# Shaping a nanobody against a RelE/ParE family toxin

The target was a bacterial toxin of the RelE/ParE family, part of a type II toxin-antitoxin system. Its binding site joined a strand, carrying L6, R7 and F8, to a helical surface carrying F13, L16, V27, R28, V31 and D32. The binder was a 118-residue nanobody with three binding loops, CDR1 to CDR3.

Target sequence: MNGWQLRFDKKAFRSLEKLSKPDRLRVRRFVDERLLSMDNPRALGKPLTGGLSGLWRYRIGNIRLVAQIRDDELIILVLKLGHRKEIYR

Starting nanobody: QVQLVETGGGLVQAGGSLRLSCATSGFDDWYYVMGWYRQAPGKERELVASIDVFGLKKYADSVKGRFTISRDNAKNTISLEMNSLKPDDTAVYYCNIGRRSLRRTVNWGQGTQVTVSS

Backbone model:
Amino acid sequence: MNGWQLRFDKKAFRSLEKLSKPDRLRVRRFVDERLLSMDNPRALGKPLTGGLSGLWRYRIGNIRLVAQIRDDELIILVLKLGHRKEIYR
Amino acid sequence: QVQLVETGGGLVQAGGSLRLSCATSGFDDWYYVMGWYRQAPGKERELVASIDVFGLKKYADSVKGRFTISRDNAKNTISLEMNSLKPDDTAVYYCNIGRRSLRRTVNWGQGTQVTVSS
């Protein structure tokens, strides 16, 4: 059986709670309809470099989602979530 | 290793109420979806209610309007408020990760028995 599981680091989860309701719904739609519905979670993202090497970034309107992809476990672990300016500070 | 502990079961009369609680340990991250399941004697385990990290709740048709799932993020607990209980709700209730966990297995706990007498 193949399939990806999504999990949220506690810091990312706190960031999710701070989003407005419309933004939370936008993220949920992306996750449900695109990210978890595909065989290859990397296809929708961009690899990061430098101090964030090995991580993947996704765009959801003005929201950025940064994740670690664990192939052996089939886990997408969300590490950061927020508006573009807040993600890189 | 995730450890799930269900509490709050018991014996109640039909029409009564119970509140189940699920405490987690070893749970470093929030799973995208968590759920309550139940298994009656001679039946397969079925999903009763689920809640995702965004607060979206889903219910089995047989419990809609009577059961409410909730999450307390500060306490790392997930609860199931059960009202207007019926004898058909009699089962062992378990919490575990939800439907979107296609390859991940978390060991089932012992569950908590709910018995509804007529």

Residues are numbered sequentially along each chain, without an antibody numbering scheme. All structures and outcomes here came from computation, not experiment. Each candidate carried one or two replacements in the nanobody and was compared with the parent sequence, the best design up to that point.

## CDR2 and the hydrophobic patch

The first candidate paired V53A with R103Q. In CDR2, V53 had rested against target F8, F13 and L16, while R103 in CDR3 lay on target M1 and L74. Think of the pair as a predicted downgrade to binding. A53 no longer reached L16, and Q103 moved to target Q5. Either change could have been responsible.

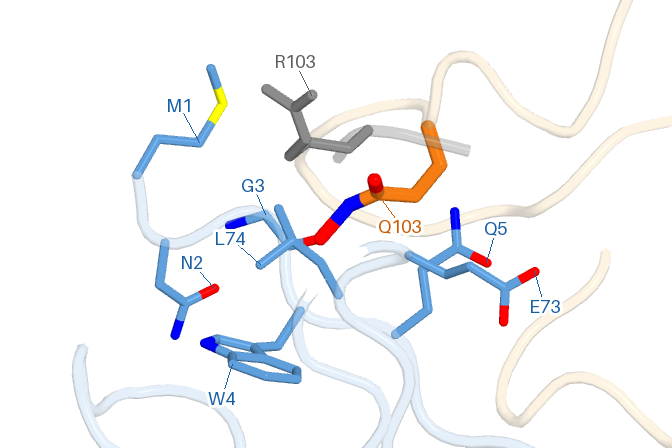
R103Q near target M1, Q5 and L74, with the old side chain in gray, the new one in orange and target residues in blue. Only one of the repeated predictions is pictured each time, with dashes for its possible hydrogen bonds; only those that persist from model to model count as bonds in the text.

V53I added one carbon to the side chain facing target F8, F13 and L16. With it, the binder likely ranked below the parent sequence. Isoleucine touched the same three residues, so the contacts did not explain the drop, though a snug fit around valine might.

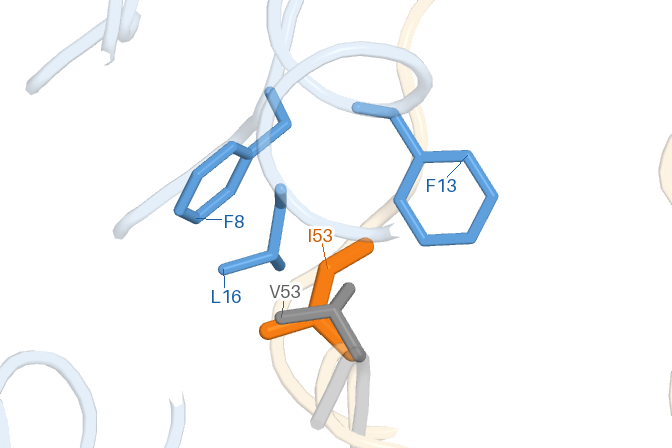
V53I beside target F8, F13 and L16.

Next came F54V with R104Y. The CDR2 ring of F54 had spanned target F8, L16, V27 and R28, and R104 in CDR3 sat near the like-charged target R7. The short version for this pair: much worse predicted binding. No reliable complex emerged. Losing the ring was a plausible cause, but this candidate alone could not separate the replacements.

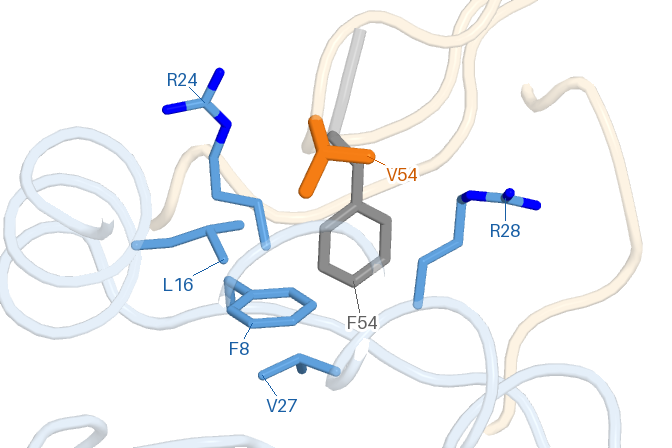
F54V overlaid on the parent pose, with target F8, L16, V27 and R28.

## CDR1 along the target strand

Y31R replaced a CDR1 tyrosine that lay against target R7. It amounted to a large predicted downgrade to binding, and the nanobody found no convincing placement. Putting a positive charge beside an arginine may have made that spot repulsive.

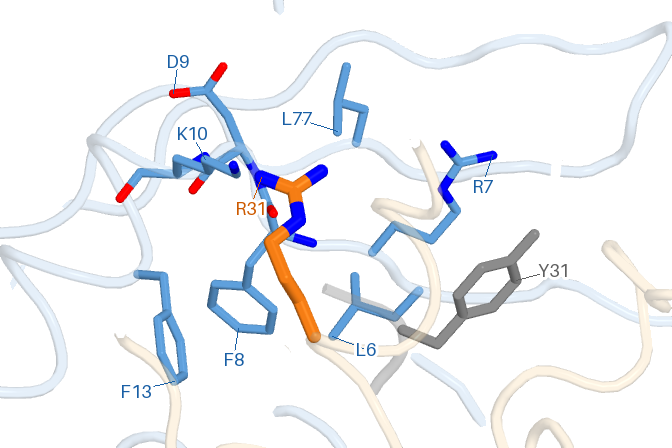
Y31R overlaid on the parent pose, near target L6, R7 and F8.

W30F and Y31G shrank two neighbors. W30 had leaned on target F13 and shared a backbone hydrogen bond with target F8, while Y31 covered target R7. This binder likely ranked alongside the parent sequence. F30 kept both interactions and added target K10, but G31 only grazed the strand. The pose shifted: binder D29, I97 and G98 gained backbone hydrogen bonds to R7, and binder R100 lost its salt bridge with target D32. Gains and losses may have canceled.

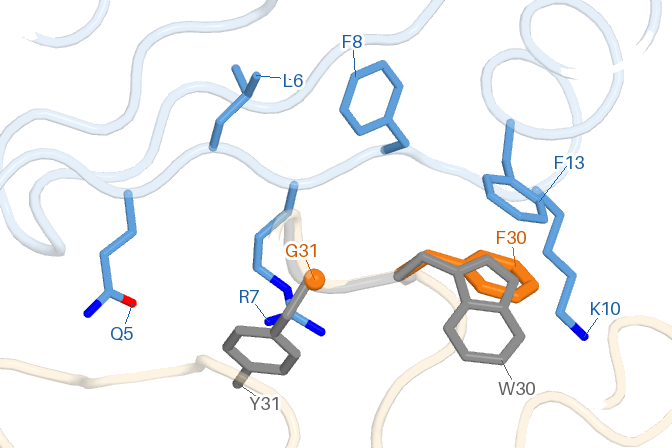
W30F and Y31G beside target R7, F8, K10 and F13.

## Size and polarity across the loops

F54V then appeared alone, removing the ring that touched target F8, L16, V27 and R28. The short version: binding was predicted to be far weaker. No dependable pose remained, so this replacement was enough to account for the earlier result with R104Y. Valine was probably too short to span the patch.

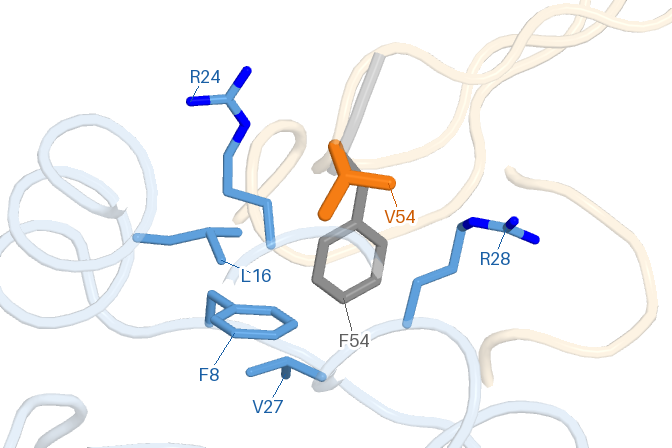
F54V overlaid on the parent pose, facing target F8, L16, V27 and R28.

V53N came with L102F. V53 had sat among target F8, F13 and L16, whereas L102 in CDR3 only brushed target M1. Think of these as a steep downgrade in predicted binding. The complex could not be modelled with confidence. Burying a polar amide among greasy side chains is usually costly, although the added phenylalanine could also have contributed.

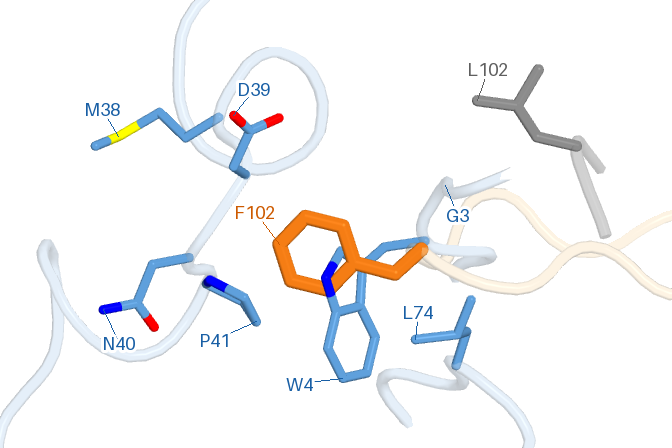
L102F overlaid on the parent pose, near target G3, W4 and L74.

Y32N and V53W changed both CDR1 and CDR2. Binder Y32 had contacted target L6, V31 and L36 and hydrogen-bonded to target D32, while V53 faced the patch around target F13. With both, the binder likely ranked far below the parent sequence. Its placement became uncertain, perhaps because asparagine left a gap, tryptophan crowded the patch, or both.

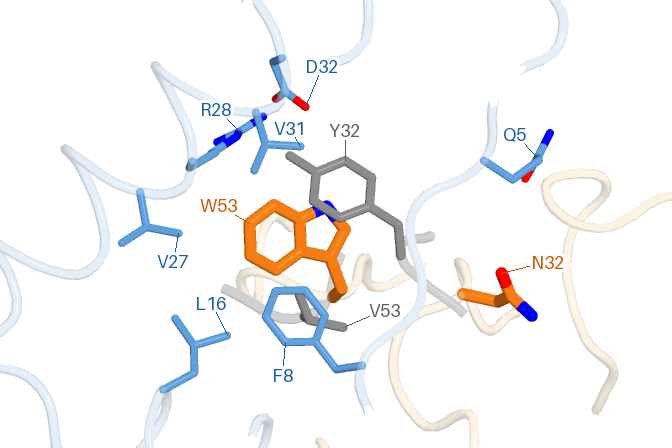
V53W and Y32N with target F8, L16, V31 and D32.

D29F arrived with W30A. D29 had formed a salt bridge with target R7, and W30 had covered target F13 while bonding to the backbone of F8. In short, binding was expected to be much worse. No trustworthy pose was found. The pair removed a charge partner and most of a hydrophobic side chain, leaving their separate costs unclear.

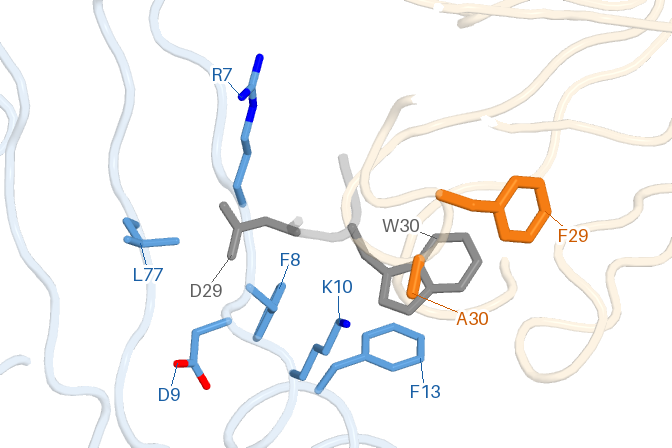
W30A and D29F near target R7, F8 and F13.

F54Y added a hydroxyl to the ring on target F8, L16, V27 and R28, while R104S removed the positive charge near target R7. Together they were predicted to be neutral for binding. Y54 kept those contacts except F8 and gained a backbone hydrogen bond with target R24, and S104 had no steady partner. In the shifted pose, CDR1 gained contacts with target L6, F8 and K10, but binder Y32 lost L6, V31 and its bond to D32. Keeping an aromatic ring probably helped preserve the interface.

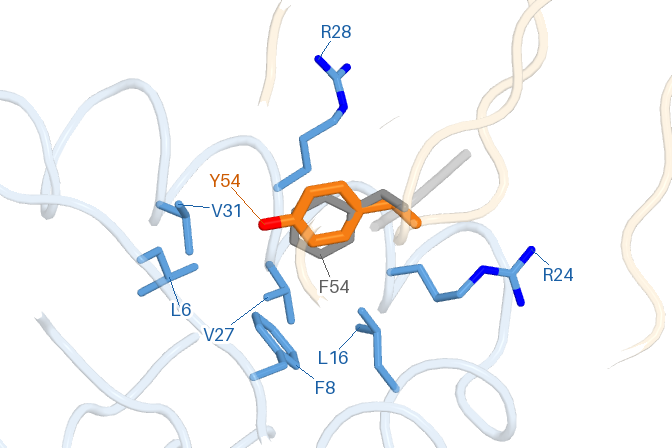
F54Y among target L16, R24, V27 and R28.

V53W alone put the largest side chain where valine had met target F8, F13 and L16. The binder likely fell far below the parent sequence. It had no credible docked position, which, together with the isoleucine result, suggested little spare room here.

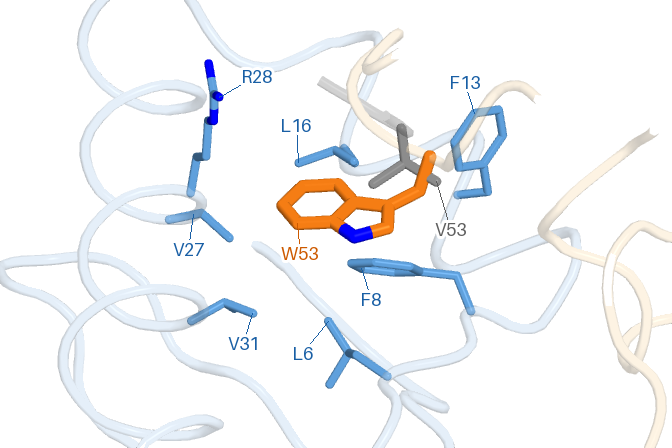
V53W overlaid on the parent pose, against target F8, F13 and L16.

## The edge of CDR1 and the neighboring loops

F27L and D28E changed two binder residues that only skimmed target K10. The short version: no real change in predicted binding. L27 made no lasting contact, and E28 grazed target R7. The loop slid, so the backbone pairing with target F8 passed from W30 to D29, and W30 left target F13 for Q5 and R7. The new arrangement apparently compensated for the old one.

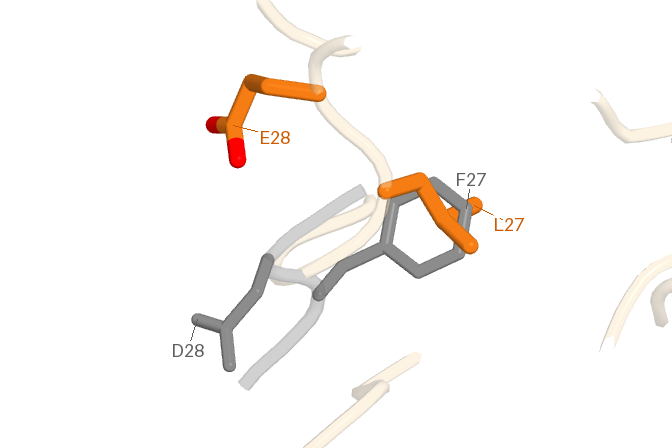
D28E and F27L, with the old binder laid onto the new pose and no target residue close enough to be drawn.

D29Y replaced the aspartate that formed a salt bridge with target R7. Think of it as a downgrade to predicted binding. Tyrosine lay against R7 and reached target L77, but that extra packing seemingly did not repay the lost charge pairing.

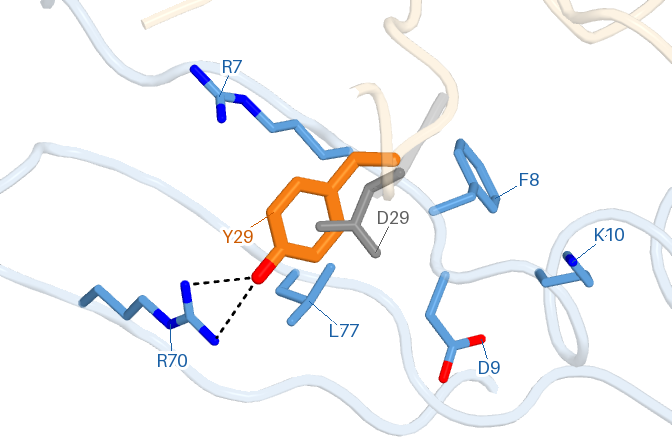
D29Y beside target R7 and L77.

F54I exchanged the ring on target F8, L16, V27 and R28 for a branched hydrophobic side chain. This binder likely ranked far below the parent sequence, and it yielded no reliable pose. As with valine, being greasy seemed insufficient without the reach and flat face of a ring.

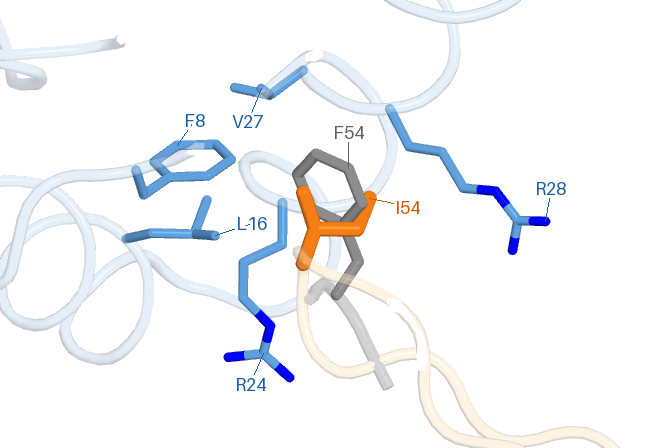
F54I with target F8, L16, R24, V27 and R28.

Y31I was combined with S101N. Y31 had rested on target R7, and S101 in CDR3 made only glancing contact with target Q5. The short version for these two: better predicted binding. I31 stayed on R7, N101 brushed target M1, and binder W30 gained target K10. A compact, uncharged residue may have let CDR1 settle more comfortably, but neither replacement was tested alone. This candidate became the parent sequence.

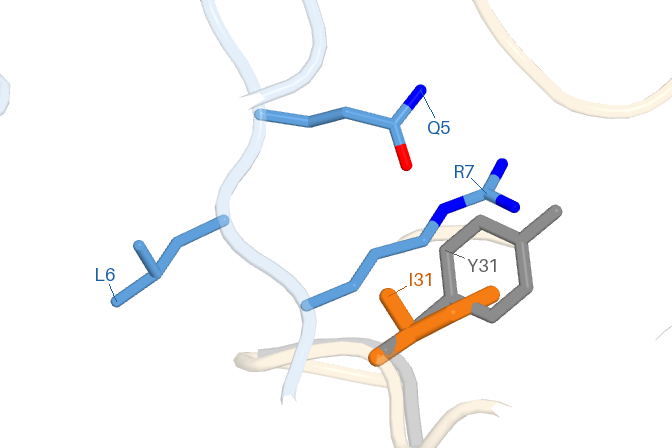
Y31I beside target Q5, L6 and R7.

## CDR3 and the strand-facing side of CDR1

In the new parent sequence, R104 hydrogen-bonded to the backbone of target E73, and R104Y removed that arginine. It came out as a neutral replacement for predicted binding and was not kept. Tyrosine lay against target G3 instead, apparently an even trade at the rim of the site.

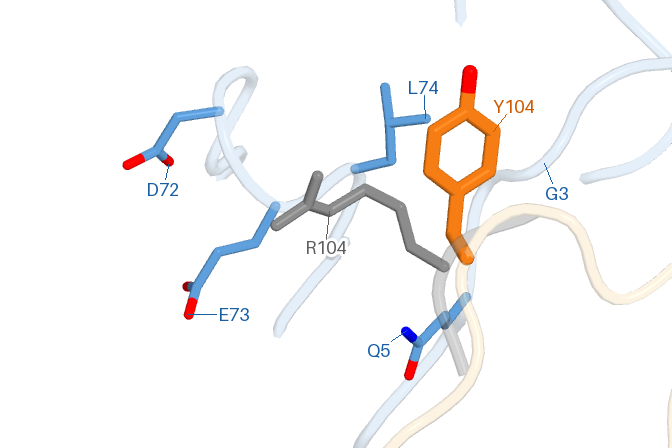
R104Y near target G3 and E73.

Y32F and D52S followed. Binder Y32 now paired with the backbone of target L6, touched target L6, V31, D32 and L36, and hydrogen-bonded to D32. Binder D52 in CDR2 hardly reached target R28. With both changed, the binder likely ranked far below the parent sequence. No confident complex formed. Phenylalanine lacks the hydroxyl suited to bonding with D32, a tempting explanation, though D52S could not be excluded.

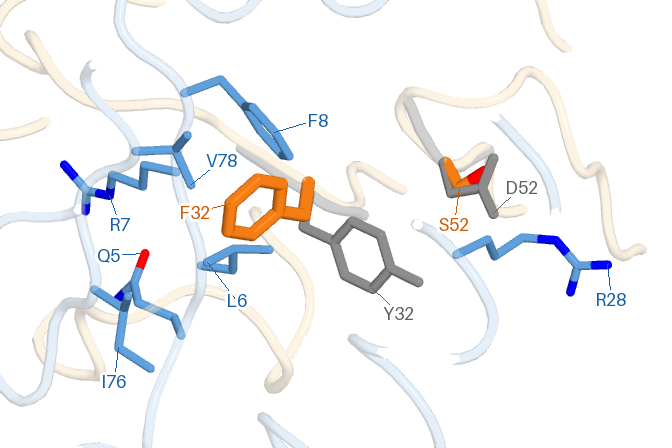
Y32F and D52S overlaid on the parent pose, near target L6, F8 and R28.

Y32K replaced the same tyrosine, with its bonds to target L6 and D32 and its packing on V31 and L36. The short version: binding was computed to be much worse. Lysine only grazed L6, and as the pose moved, binder D29, W30 and F54 lost target L77, K10 and R24, respectively. A positive charge might seem a good match for D32, but a flexible chain probably could not stand in for the ring.

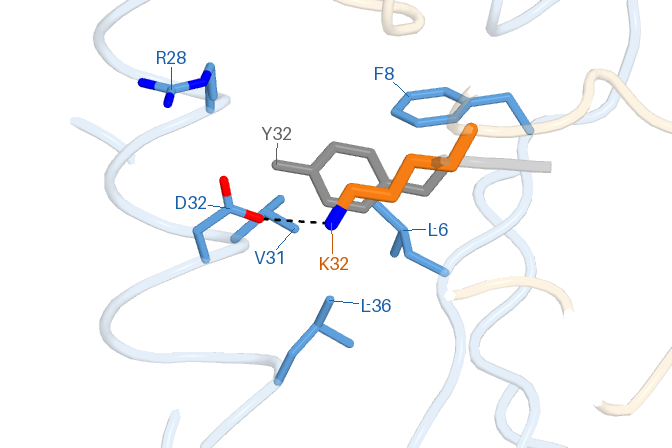
Y32K with target L6, V31, D32 and L36.

W30I replaced the tryptophan that touched target K10 and F13 and paired with the backbone of F8. Think of it as a predicted upgrade to binding. I30 kept F13 and the backbone bond but gave up K10. Binder Y32 gained target F8, while V53 lost target L16 and D52 moved near the like-charged target D32. With such mixed changes, the contacts offered no clear explanation, though a smaller side chain may have seated the loop better. The replacement was kept.

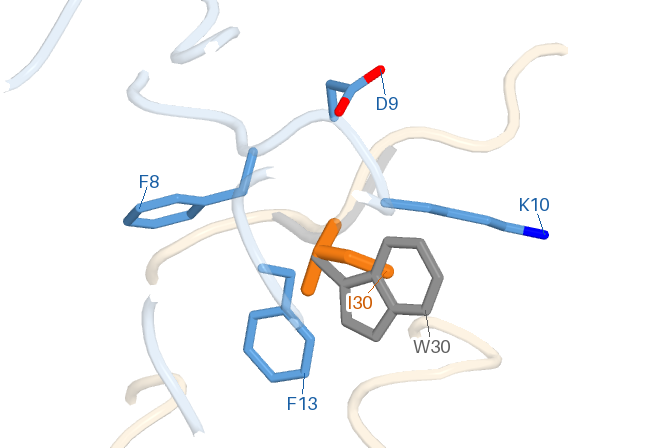
W30I beside target F8, K10 and F13.

## The interface as a whole

The best design carried W30I, Y31I and S101N. Its modelled interface was confident, and its predicted binding ranked far above that of the starting nanobody.

Final sequence: QVQLVETGGGLVQAGGSLRLSCATSGFDDIIYVMGWYRQAPGKERELVASIDVFGLKKYADSVKGRFTISRDNAKNTISLEMNSLKPDDTAVYYCNIGRRNLRRTVNWGQGTQVTVSS

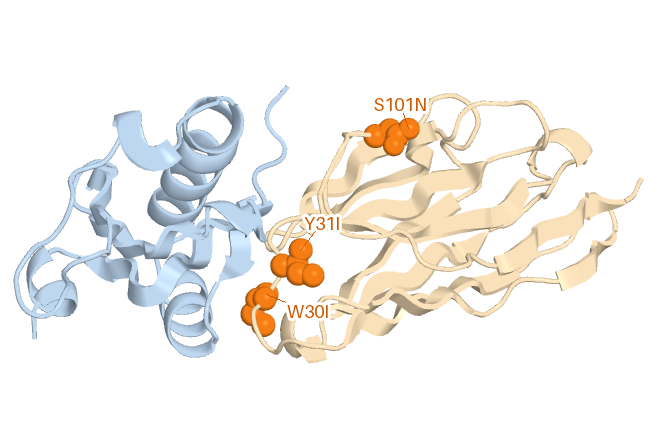
The final complex, with the target in pale blue, the binder in pale orange and the side chains that differ from the start as orange spheres.

The predictions favored a CDR1 that paired its backbone with the target strand, binder position 30 with F8 and position 32 with L6. They preferred tyrosine at 32, packing on target L6, F8, V31 and L36 and hydrogen-bonding to D32. At 30, isoleucine against target F13 outdid tryptophan. Aspartate was preferred to tyrosine at 29, near target R7, although the final model showed packing there without the salt bridge. Isoleucine suited 31, at least alongside N101.

In CDR2, the predictions favored a small valine at 53 against target F13 and an aromatic ring at 54 across target L16, R24, V27 and R28. Binder positions 27, 28 and 104 looked more forgiving. The choices to avoid, by these predictions, were a positive charge at 31 or 32, extra bulk at 53, and a branched aliphatic side chain in place of the ring at 54.